# Mutating an antibody Fv against a DUF1905 protein

The target is a DUF1905 domain-containing protein from Mycobacteriaceae, or possibly one domain of it: MVTYRNPGPISFDAVIEKPDRPGAYVEFPFSSVELFGVRARVPVHVRFDDTVDYTGSLAPYGGRHILGVRKEIQDTLGKSHGDTVHVELSLDTDRAEVAED

The starting binder is an antibody Fv: VH: QVQLVQSGAEVKKPGASVKVSCKASGYTLTGDYMNWVRQAPGQGLEWMGWILIDTDIVDYAQKVQGRVTMTADTSTSTAYMDLRSLRSDDTAVYYCARFDVLNNYPIMTVWGQGTTVTVSS VL: DIVMTQTPLSLSVTPGQPASISCKSSQSLLDEDGVIYLYWYLQKPGQPPQLLIYESSNLLSGVPDRFSGSGSGTDFTLKISRVEAEDVGIYYCMQSYSPPLTFGQGTKVEIK

Predicted complex (target, then binder):
């Protein structure tokens, strides 16, 4: 059973990446271990560019965490690979059990 | 307890396609990587790729790039691997395997039972 | 791609004797947080692979303590202090440091 630390809302700017494989993402620029207390996936609520809400997860990838940016989200934002997006995210406490102090 | 249950054995001709399913039970299939690994008769394990559930993100091994599509349907907790343009050297047992959390680490500990795919003329 | 090289590819062991399997990676599997993305699996005949050791040296719960793992960086070792009949199968090392995930070629362990 995984329990999470809840650091409250986090915001940052990130560049949408789409390497030579399908699927686009942004890198989470902070340590999930330091903020959430886990190396596993982190269930999150996300808002992109103050306009598009998304419920997803920060996922482990190559020693870091990433956040997928689905094609539907890219299309709604009018953004794609190489564009900067503003990200606000918070722990999804409906899916994540918060650790007791 | 998490289980992965795969679809049954398939016999295919060269040039056909196969779609193997992998249903998660005892757990909701969201936000995890689902891996696909195959094993040809008498050979070692070969990673084919993964899908990050609830995203468009997939990563495929170069050997199957262009012929494979990995998808998931979270409403049924089922992942799929579709391999096209089958060749005789695609004959293998195909496994799904997901990350599970142990001691706060993502570890590939849950494997399906395997699906035998035989490609012969 | 990170290449994983196992040696030997085959072992024939008298019951009760030790066994040792080497795995070498073409790149370091150690991240900046000190995590080692090296895993050992056993595939018994007719079964899917099962995890034995995670992050180079940690035994999965329920794995007998005659199994041990060691190593960091690029050189890793799995040891069985006393091989038993139930240890027969093919042992694989695997890295999850970066995609593509890659396995060693496997080491077949048999009882002679």
């Amino acid at each position: 059973m995984v329990t999470y630390r809840n650091p409250g809302p986090i915001s940052f700017d990130a560049v949408i990446e789409k390497p030579d494989r399908p699927g686009a993402y942004v890198e989470f620029p902070f340590s999930s271990v330091e903020l959430f207390g886990v190396r596993a996936r982190v269930p999150v609520h996300v808002r992109f560019d103050d306009t598009v809400d998304y419920t997803g997860s920060l996922a482990p990838y190559g020693g870091r965490h990433i956040l997928g940016v689905r094609k539907e989200i890219q299309d709604t934002l009018g953004k794609s690979h190489g564009d900067t997006v503003h990200v606000e995210l918070s722990l999804d406490t409906d899916r994540a059990e918060v650790a007791e102090d | 307890q998490v289980q992965l249950v795969q679809s049954g054995a398939e016999v295919k001709k060269p040039g056909a396609s196969v779609k193997v399913s992998c249903k998660a039970s005892g757990y909701t299939l969201t936000g995890d990587y689902m891996n696909w690994v195959r094993q040809a008769p008498g050979q070692g394990l070969e990673w084919m790729g993964w899908i990050l559930i609830d995203t468009d993100i997939v990563d495929y091994a170069q050997k199957v790039q262009g012929r494979v599509t990995m998808t998931a349907d979270t409403s049924t907790s089922t992942a799929y691997m579709d391999l096209r343009s089958l060749r005789s050297d695609d004959t293998a047992v195909y496994y799904c395997a997901r990350f599970d959390v142990l001691n706060n680490y993502p570890i590939m500990t849950v494997w399906g039972q395997g699906t035998t795919v035989t490609v012969s003329s | 791609d990170i290449v994983m090289t196992q040696t030997p590819l085959s072992l024939s062991v008298t019951p009760g004797q030790p066994a040792s399997i080497s795995c070498k990676s073409s790149q370091s599997l150690l991240d900046e947080d000190g995590v080692i993305y090296l895993y050992w699996y056993l595939q018994k005949p007719g079964q899917p692979p099962q995890l034995l050791i995670y992050e180079s040296s940690n035994l999965l719960s329920g794995v007998p303590d005659r199994f041990s793992g060691s190593g960091s960086g690029t050189d890793f070792t799995l040891k069985i202090s006393r091989v038993e009949a139930e240890d027969v199968g093919i042992y694989y090392c695997m890295q999850s440091y970066s995609p593509p995930l890659t396995f060693g070629q496997g080491t077949k362990v048999e009882i002679k």

Residues are numbered sequentially along each chain, not by an antibody scheme. Binder residues are called heavy-chain or light-chain. All structures and binding effects here are computed, and experiments might show something different.

The site includes target strand residues Y54, A59, P60 and Y61 and a loop bearing two arginines, R39 and R41. In the starting model, heavy-chain Y33, W50 and L52 and light-chain P99 cover target residues 59 to 61. Heavy-chain CDR-H3 lies along the arginine loop, while heavy-chain D32 and light-chain D33 form salt bridges with target R41 and R39, respectively. Each mutant is compared with the parent sequence, meaning the best design up to that point.

## Heavy-chain T55M, D56G and L102E

With heavy-chain T55M and D56G in CDR-H2 and L102E in CDR-H3, predicted binding is stronger. Threonine only grazes target Y54, G68 and R70, whereas the longer methionine packs against all three. Glycine gives up the aspartate's contact with target R70 and its hydrogen bond to the K71 backbone. Glutamate replaces a leucine that has no steady partner and forms a salt bridge with target R41, as heavy-chain D32 loses its own.

Both packing and charge pairing may help, but the mutations cannot be credited separately. All three enter the parent sequence.

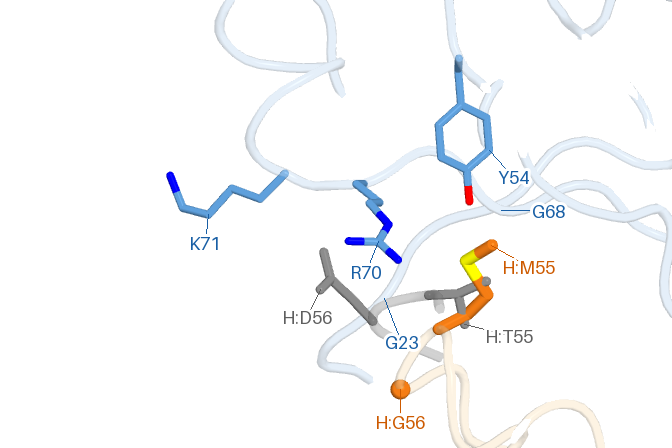
Heavy-chain T55M and D56G, with old side chains in gray, new ones in orange, and target G23, Y54, G68, R70 and K71 in blue. Dashes in these pictures mark polar contacts in a single prediction; some don't hold up in repeat predictions, and the text doesn't count them.

## Heavy-chain Y33T

Predicted affinity decreases sharply with heavy-chain Y33T. This CDR-H1 tyrosine rests on target P60 and Y61 and hydrogen bonds to the P60 backbone. Threonine makes no lasting contact. It also carries a hydroxyl, but is probably too short to reach the strand, and it has no ring to cover the proline. Tyrosine stays.

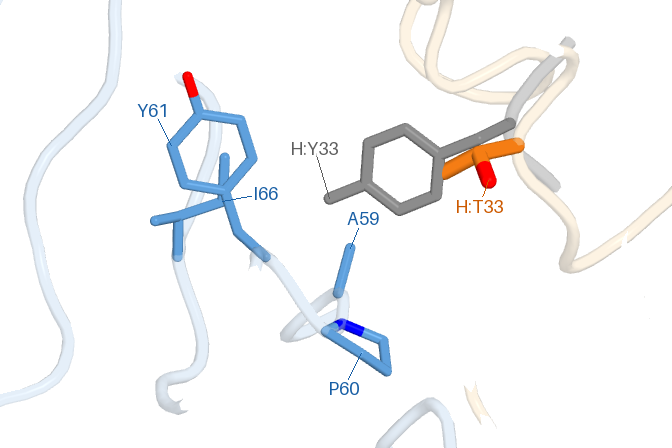
Heavy-chain Y33T with target A59, P60, Y61 and I66.

## Heavy-chain M55I

The heavy-chain M55I mutant comes out behind in the prediction. Methionine spans target Y54, G68 and R70, while the shorter, branched isoleucine keeps only G68. Contacts from heavy-chain Y60 and Q65 to target D20 also disappear, so the cost may not be wholly local. The parent sequence is unchanged.

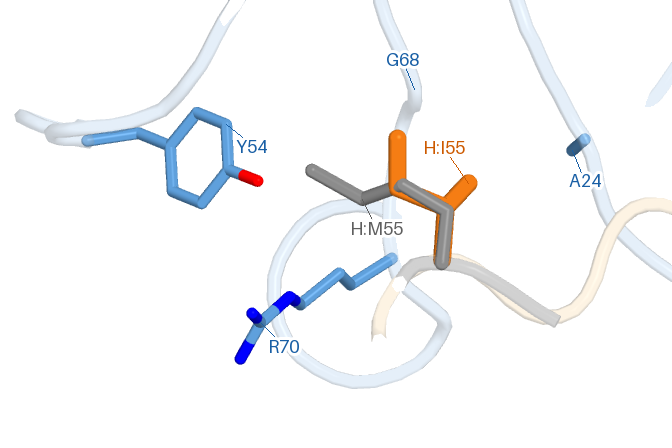
Heavy-chain M55I with target A24, Y54, G68 and R70.

## Heavy-chain L52W

Heavy-chain L52W leaves predicted affinity about the same. Leucine, in CDR-H2, touches target A59, and tryptophan extends that contact to I66, L67 and G68. Meanwhile, heavy-chain M55 loses target Y54, and heavy-chain N104 loses a hydrogen bond to the target A40 backbone. These losses may offset the added surface, and leucine is retained.

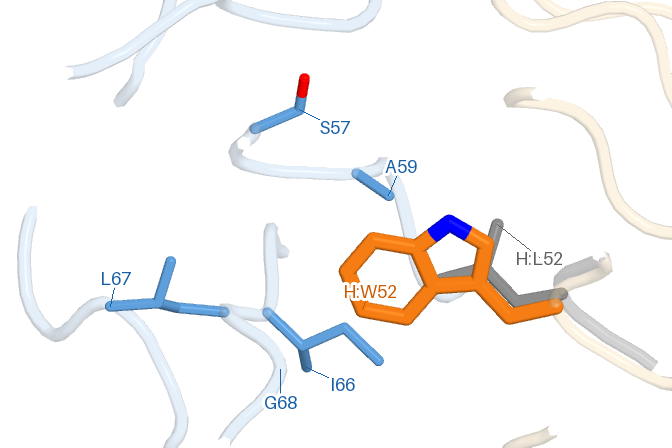
Heavy-chain L52W with target S57, A59, I66, L67 and G68.

## Heavy-chain M55V

For heavy-chain M55V, predicted binding is essentially unchanged. Like isoleucine, valine keeps target G68 and lets go of Y54 and R70, yet it carries no clear penalty. Lost reach alone therefore cannot explain the isoleucine result. Heavy-chain E102 gains packing against target R41 here, which might compensate, but the contacts do not settle the difference. Methionine remains.

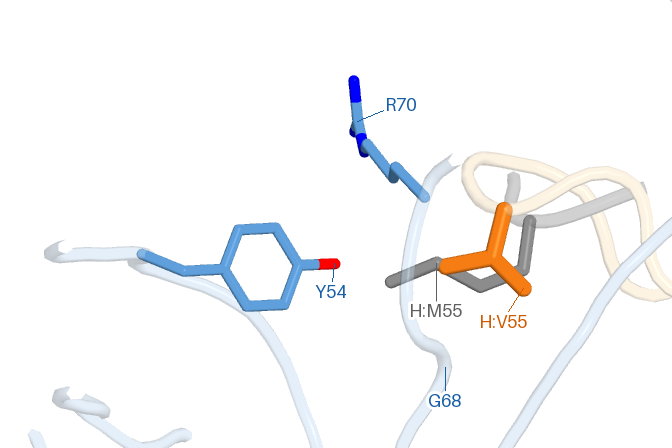
Heavy-chain M55V with target Y54, G68 and R70.

## Heavy-chain N103Y

Heavy-chain N103Y is predicted to destabilize the complex greatly. The CDR-H3 asparagine only brushes target V2 and A40. A bulky ring might crowd this spot or alter the loop, but the mutant cannot be placed reliably on the target, so the cause is unknown. The mutation is dropped.

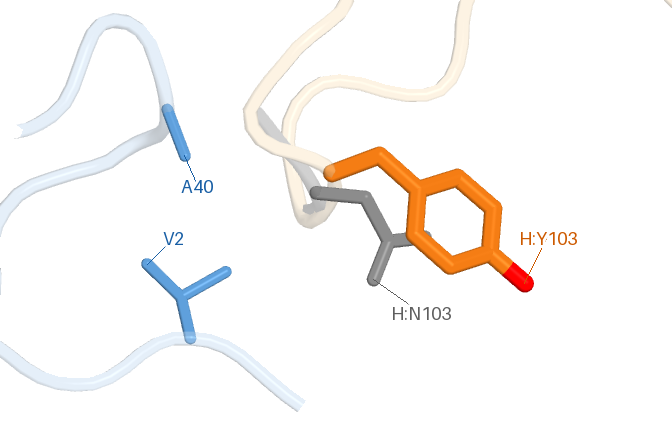
Heavy-chain N103Y with target V2 and A40.

## Light-chain Y37Q

The light-chain Y37Q mutant comes out roughly level in the prediction. The CDR-L1 tyrosine lies against target G63, whereas glutamine finds no stable contact. This suggests that the ring's packing contributes little. With no gain, the parent sequence stands.

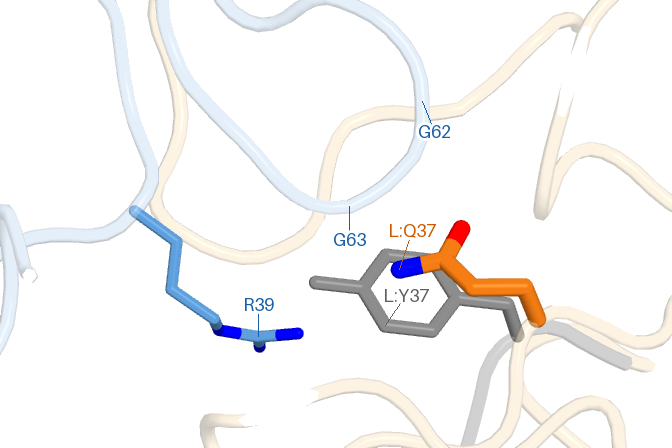
Light-chain Y37Q with target R39, G62 and G63.

## Heavy-chain V101T

Predicted affinity increases with heavy-chain V101T in CDR-H3. Valine touches target P60 and shares a main-chain hydrogen bond with target R41. Threonine preserves both and adds packing and another hydrogen bond to R41. Nearby, heavy-chain D32 regains its salt bridge to that arginine, and heavy-chain E102 packs against it.

Threonine has nearly the shape of valine, with a hydroxyl in place of a methyl group, so it plausibly suits this polar neighbor without needing more room. The mutation joins the parent sequence.

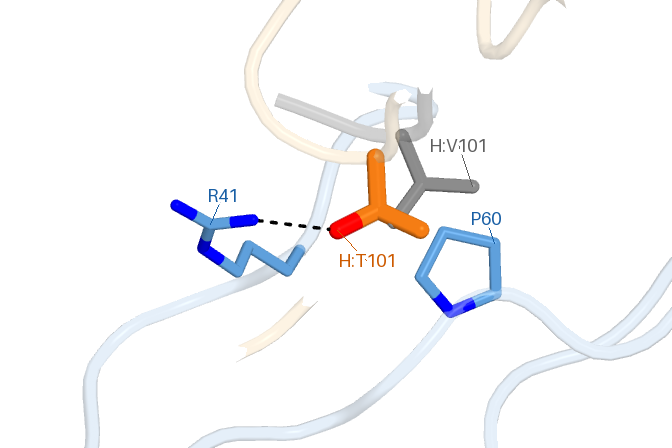
Heavy-chain V101T with target R41 and P60.

## Heavy-chain Y105P

Heavy-chain Y105P is predicted to stabilize the complex. Direct contact does not explain this, since tyrosine packs against target R39 and proline hardly reaches it. The gains lie elsewhere: heavy-chain N104 picks up target V2 and a hydrogen bond to the A40 backbone, though it loses one to R39. Heavy-chain D54 also replaces heavy-chain D32 as a salt-bridge partner of target R41.

Proline restricts backbone rotation and may hold CDR-H3 in a shape that serves its neighbors. It is carried forward.

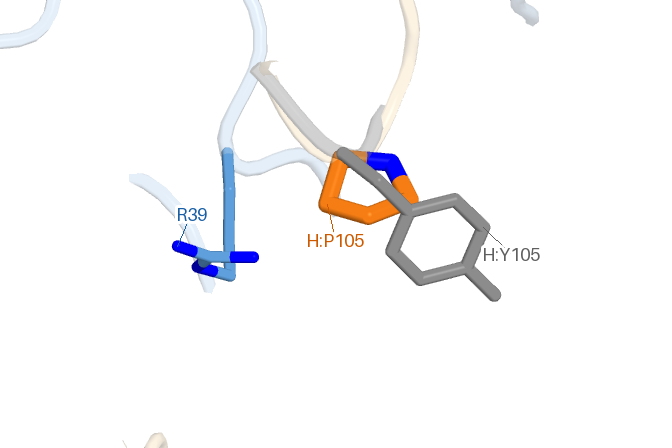
Heavy-chain Y105P with target R39.

## Heavy-chain V58T and P106R with light-chain D31N

When heavy-chain V58T and P106R are combined with light-chain D31N, predicted binding is much weaker. The new threonine just reaches target K18, and the asparagine, like the aspartate before it, skims target G63. In CDR-H3, proline fits against target R39, A40 and P60; arginine loses A40 but hydrogen bonds to the R39 backbone. This mutant alone cannot show which mutation is responsible, and none is kept.

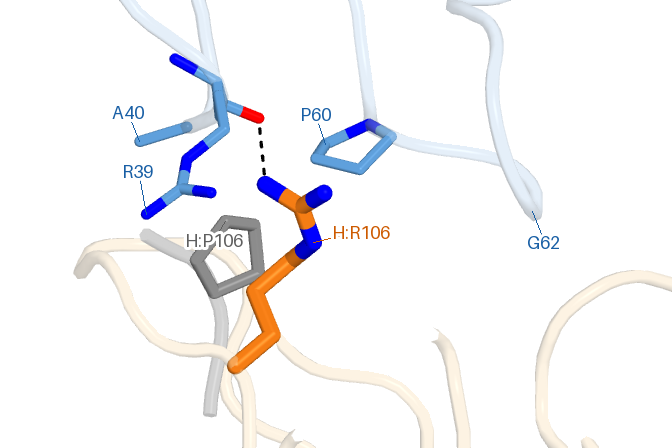
Heavy-chain P106R with target R39, A40, P60 and G62.

## Light-chain D31N

On its own, light-chain D31N makes little difference to predicted affinity. Asparagine turns a marginal CDR-L1 contact with target G63 into a hydrogen bond to its backbone. Such a bond may do little more than replace one to water. The mutation is not adopted, but seems an unlikely cause of the preceding loss.

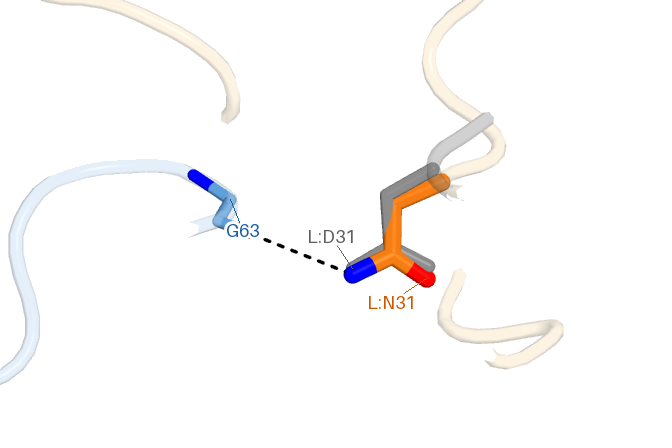
Light-chain D31N with target G63.

## Heavy-chain P106R

With heavy-chain P106R alone, predicted affinity is far lower. Arginine keeps target P60 and hydrogen bonds to the G62 backbone, but abandons the proline's packing against R39 and A40. A long, positive side chain may fit poorly beside the target's arginines, and the loop also loses proline's rigidity. This mutation could account for the triple mutant's result by itself, and it is discarded.

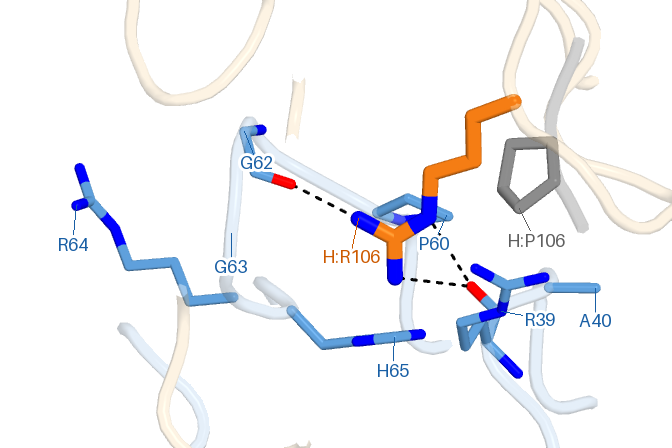
Heavy-chain P106R with target R39, A40, P60 and G62 through H65.

## Light-chain Y97L

Predicted binding holds about steady with light-chain Y97L in CDR-L3. Tyrosine and leucine make the same main-chain hydrogen bond with target G63. Because that bond uses no side-chain atoms, the ring is probably dispensable. Leucine offers no advantage, however, and tyrosine stays.

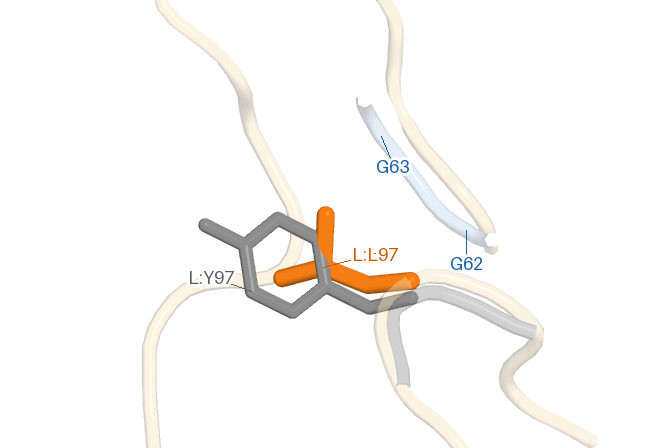
Light-chain Y97L with target G62 and G63.

## Heavy-chain D54E, M55H and P106R

The mutant carrying heavy-chain D54E, M55H and P106R comes out far behind in the prediction. Glutamate trades the aspartate's salt bridge with target R41 for hydrogen bonds to target Y54 and S57. Histidine keeps target G68, loses R70, and both packs against and hydrogen bonds to Y54. Arginine again forfeits target R39 and A40.

Since heavy-chain P106R is so costly alone, the other two mutations cannot be judged, except that they do not rescue it. All three are set aside.

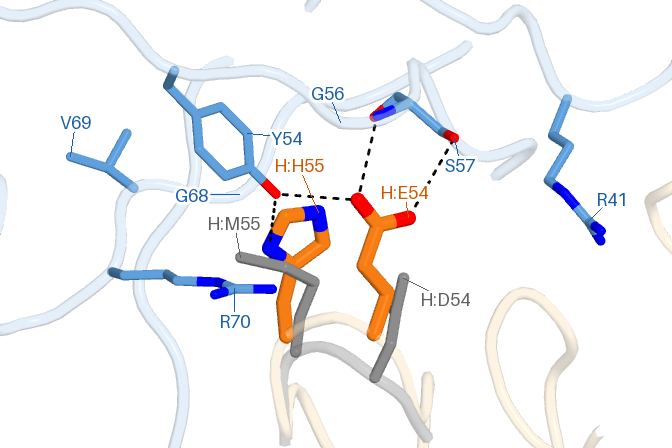
Heavy-chain D54E and M55H with target residues including R41, Y54, S57, G68 and R70.

## Heavy-chain P106G

Predicted affinity decreases steeply with heavy-chain P106G. Glycine retains none of the proline's contacts with target R39, A40 and P60. It adds neither bulk nor charge, so those properties cannot explain every loss at this position. Glycine and arginine both remove a compact ring that packs closely and stiffens the loop, which is the likelier shared cause. Proline is retained.

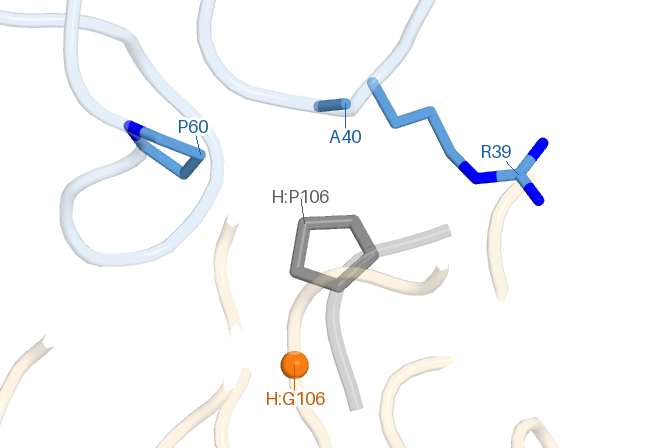
Heavy-chain P106G with target R39, A40 and P60.

## Light-chain Y37R

Light-chain Y37R gives weaker predicted binding. Tyrosine covers target G62 and G63 in the current parent sequence, and arginine scarcely meets either. Glutamine gives up the ring at no clear cost in an earlier background, so lost packing is probably not the whole reason. Added positive charge near target R39 may be unfavorable. The mutation is not kept.

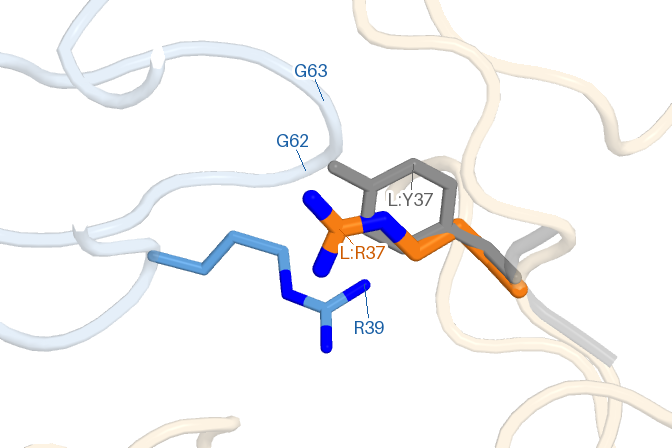
Light-chain Y37R with target R39, G62 and G63.

## Heavy-chain T101Y

For heavy-chain T101Y, predicted affinity is much lower. Tyrosine preserves the main-chain hydrogen bond with target R41 and the contact with P60, but no longer packs against R41. Heavy-chain N104 also loses its hold on target A40. A space that accepts valine and threonine may be too tight for an aromatic ring, forcing the loop to adjust. Threonine remains.

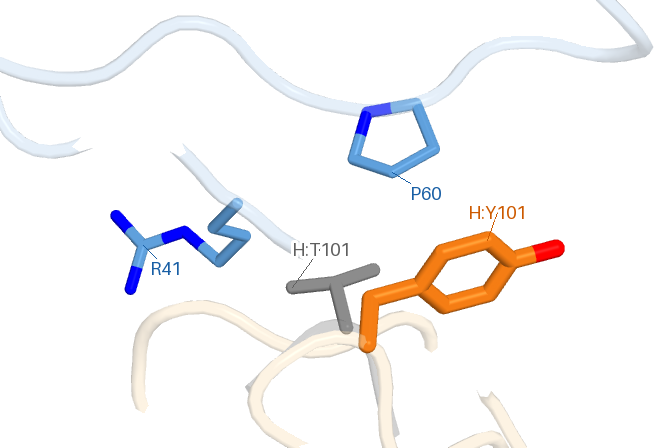
Heavy-chain T101Y with target R41 and P60.

## Light-chain P99K

Light-chain P99K is predicted to destabilize the complex severely. The CDR-L3 proline sits against target Y61, while lysine makes only glancing contact and the binder shifts on the target. Heavy-chain W50 and Y33 lose their packing against target Y61 and P60, respectively, and the salt bridges around target R41 rearrange. Proline thus appears to help seat both chains around the target tyrosine, and it is kept.

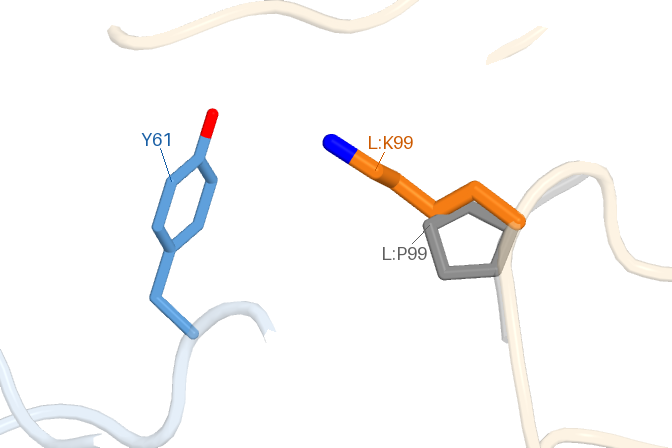
Light-chain P99K with target Y61, the old binder superimposed on the new pose.

## The resulting design

The best design carries heavy-chain T55M, D56G, V101T, L102E and Y105P, with the light chain unchanged. Its predicted binding is far stronger than that of the starting Fv, and its interface is modelled with confidence.

Its sequence is: VH: QVQLVQSGAEVKKPGASVKVSCKASGYTLTGDYMNWVRQAPGQGLEWMGWILIDMGIVDYAQKVQGRVTMTADTSTSTAYMDLRSLRSDDTAVYYCARFDTENNPPIMTVWGQGTTVTVSS VL: DIVMTQTPLSLSVTPGQPASISCKSSQSLLDEDGVIYLYWYLQKPGQPPQLLIYESSNLLSGVPDRFSGSGSGTDFTLKISRVEAEDVGIYYCMQSYSPPLTFGQGTKVEIK

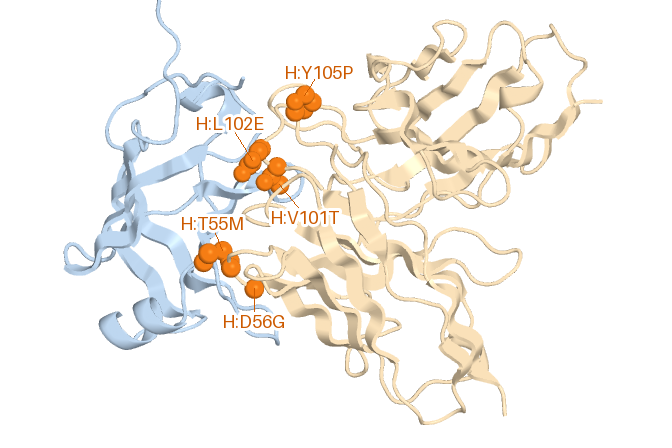
The whole final complex, with the target in pale blue, the binder in pale orange, and side chains that differ from the start as orange spheres.

## What this target wants from a binder

Around target P60 and Y61, the predictions favor closely fitted rings. Heavy-chain Y33 supplies an aromatic surface and a hydrogen bond to the target backbone, heavy-chain P106 spans target P60 and the arginine loop, and light-chain P99 joins heavy-chain W50 against target Y61.

At target R39 and R41, they favor polar or acidic partners and a proline at heavy-chain 105, which probably shapes the loop. Heavy-chain 101 does best with the small, polar threonine. Heavy-chain D54 and light-chain E55 provide salt bridges in the final model, though their individual value is untested. Methionine, glycine and glutamate at heavy-chain 55, 56 and 102 are favored as a set, with valine comparable at 55 and isoleucine less suitable. Extra contacts at heavy-chain 52 or light-chain 31 bring no clear gain.

The predictions argue against shortening heavy-chain Y33, placing a bulky ring at heavy-chain 101 or 103, introducing arginine near target R39, and replacing the prolines at heavy-chain 106 and light-chain 99.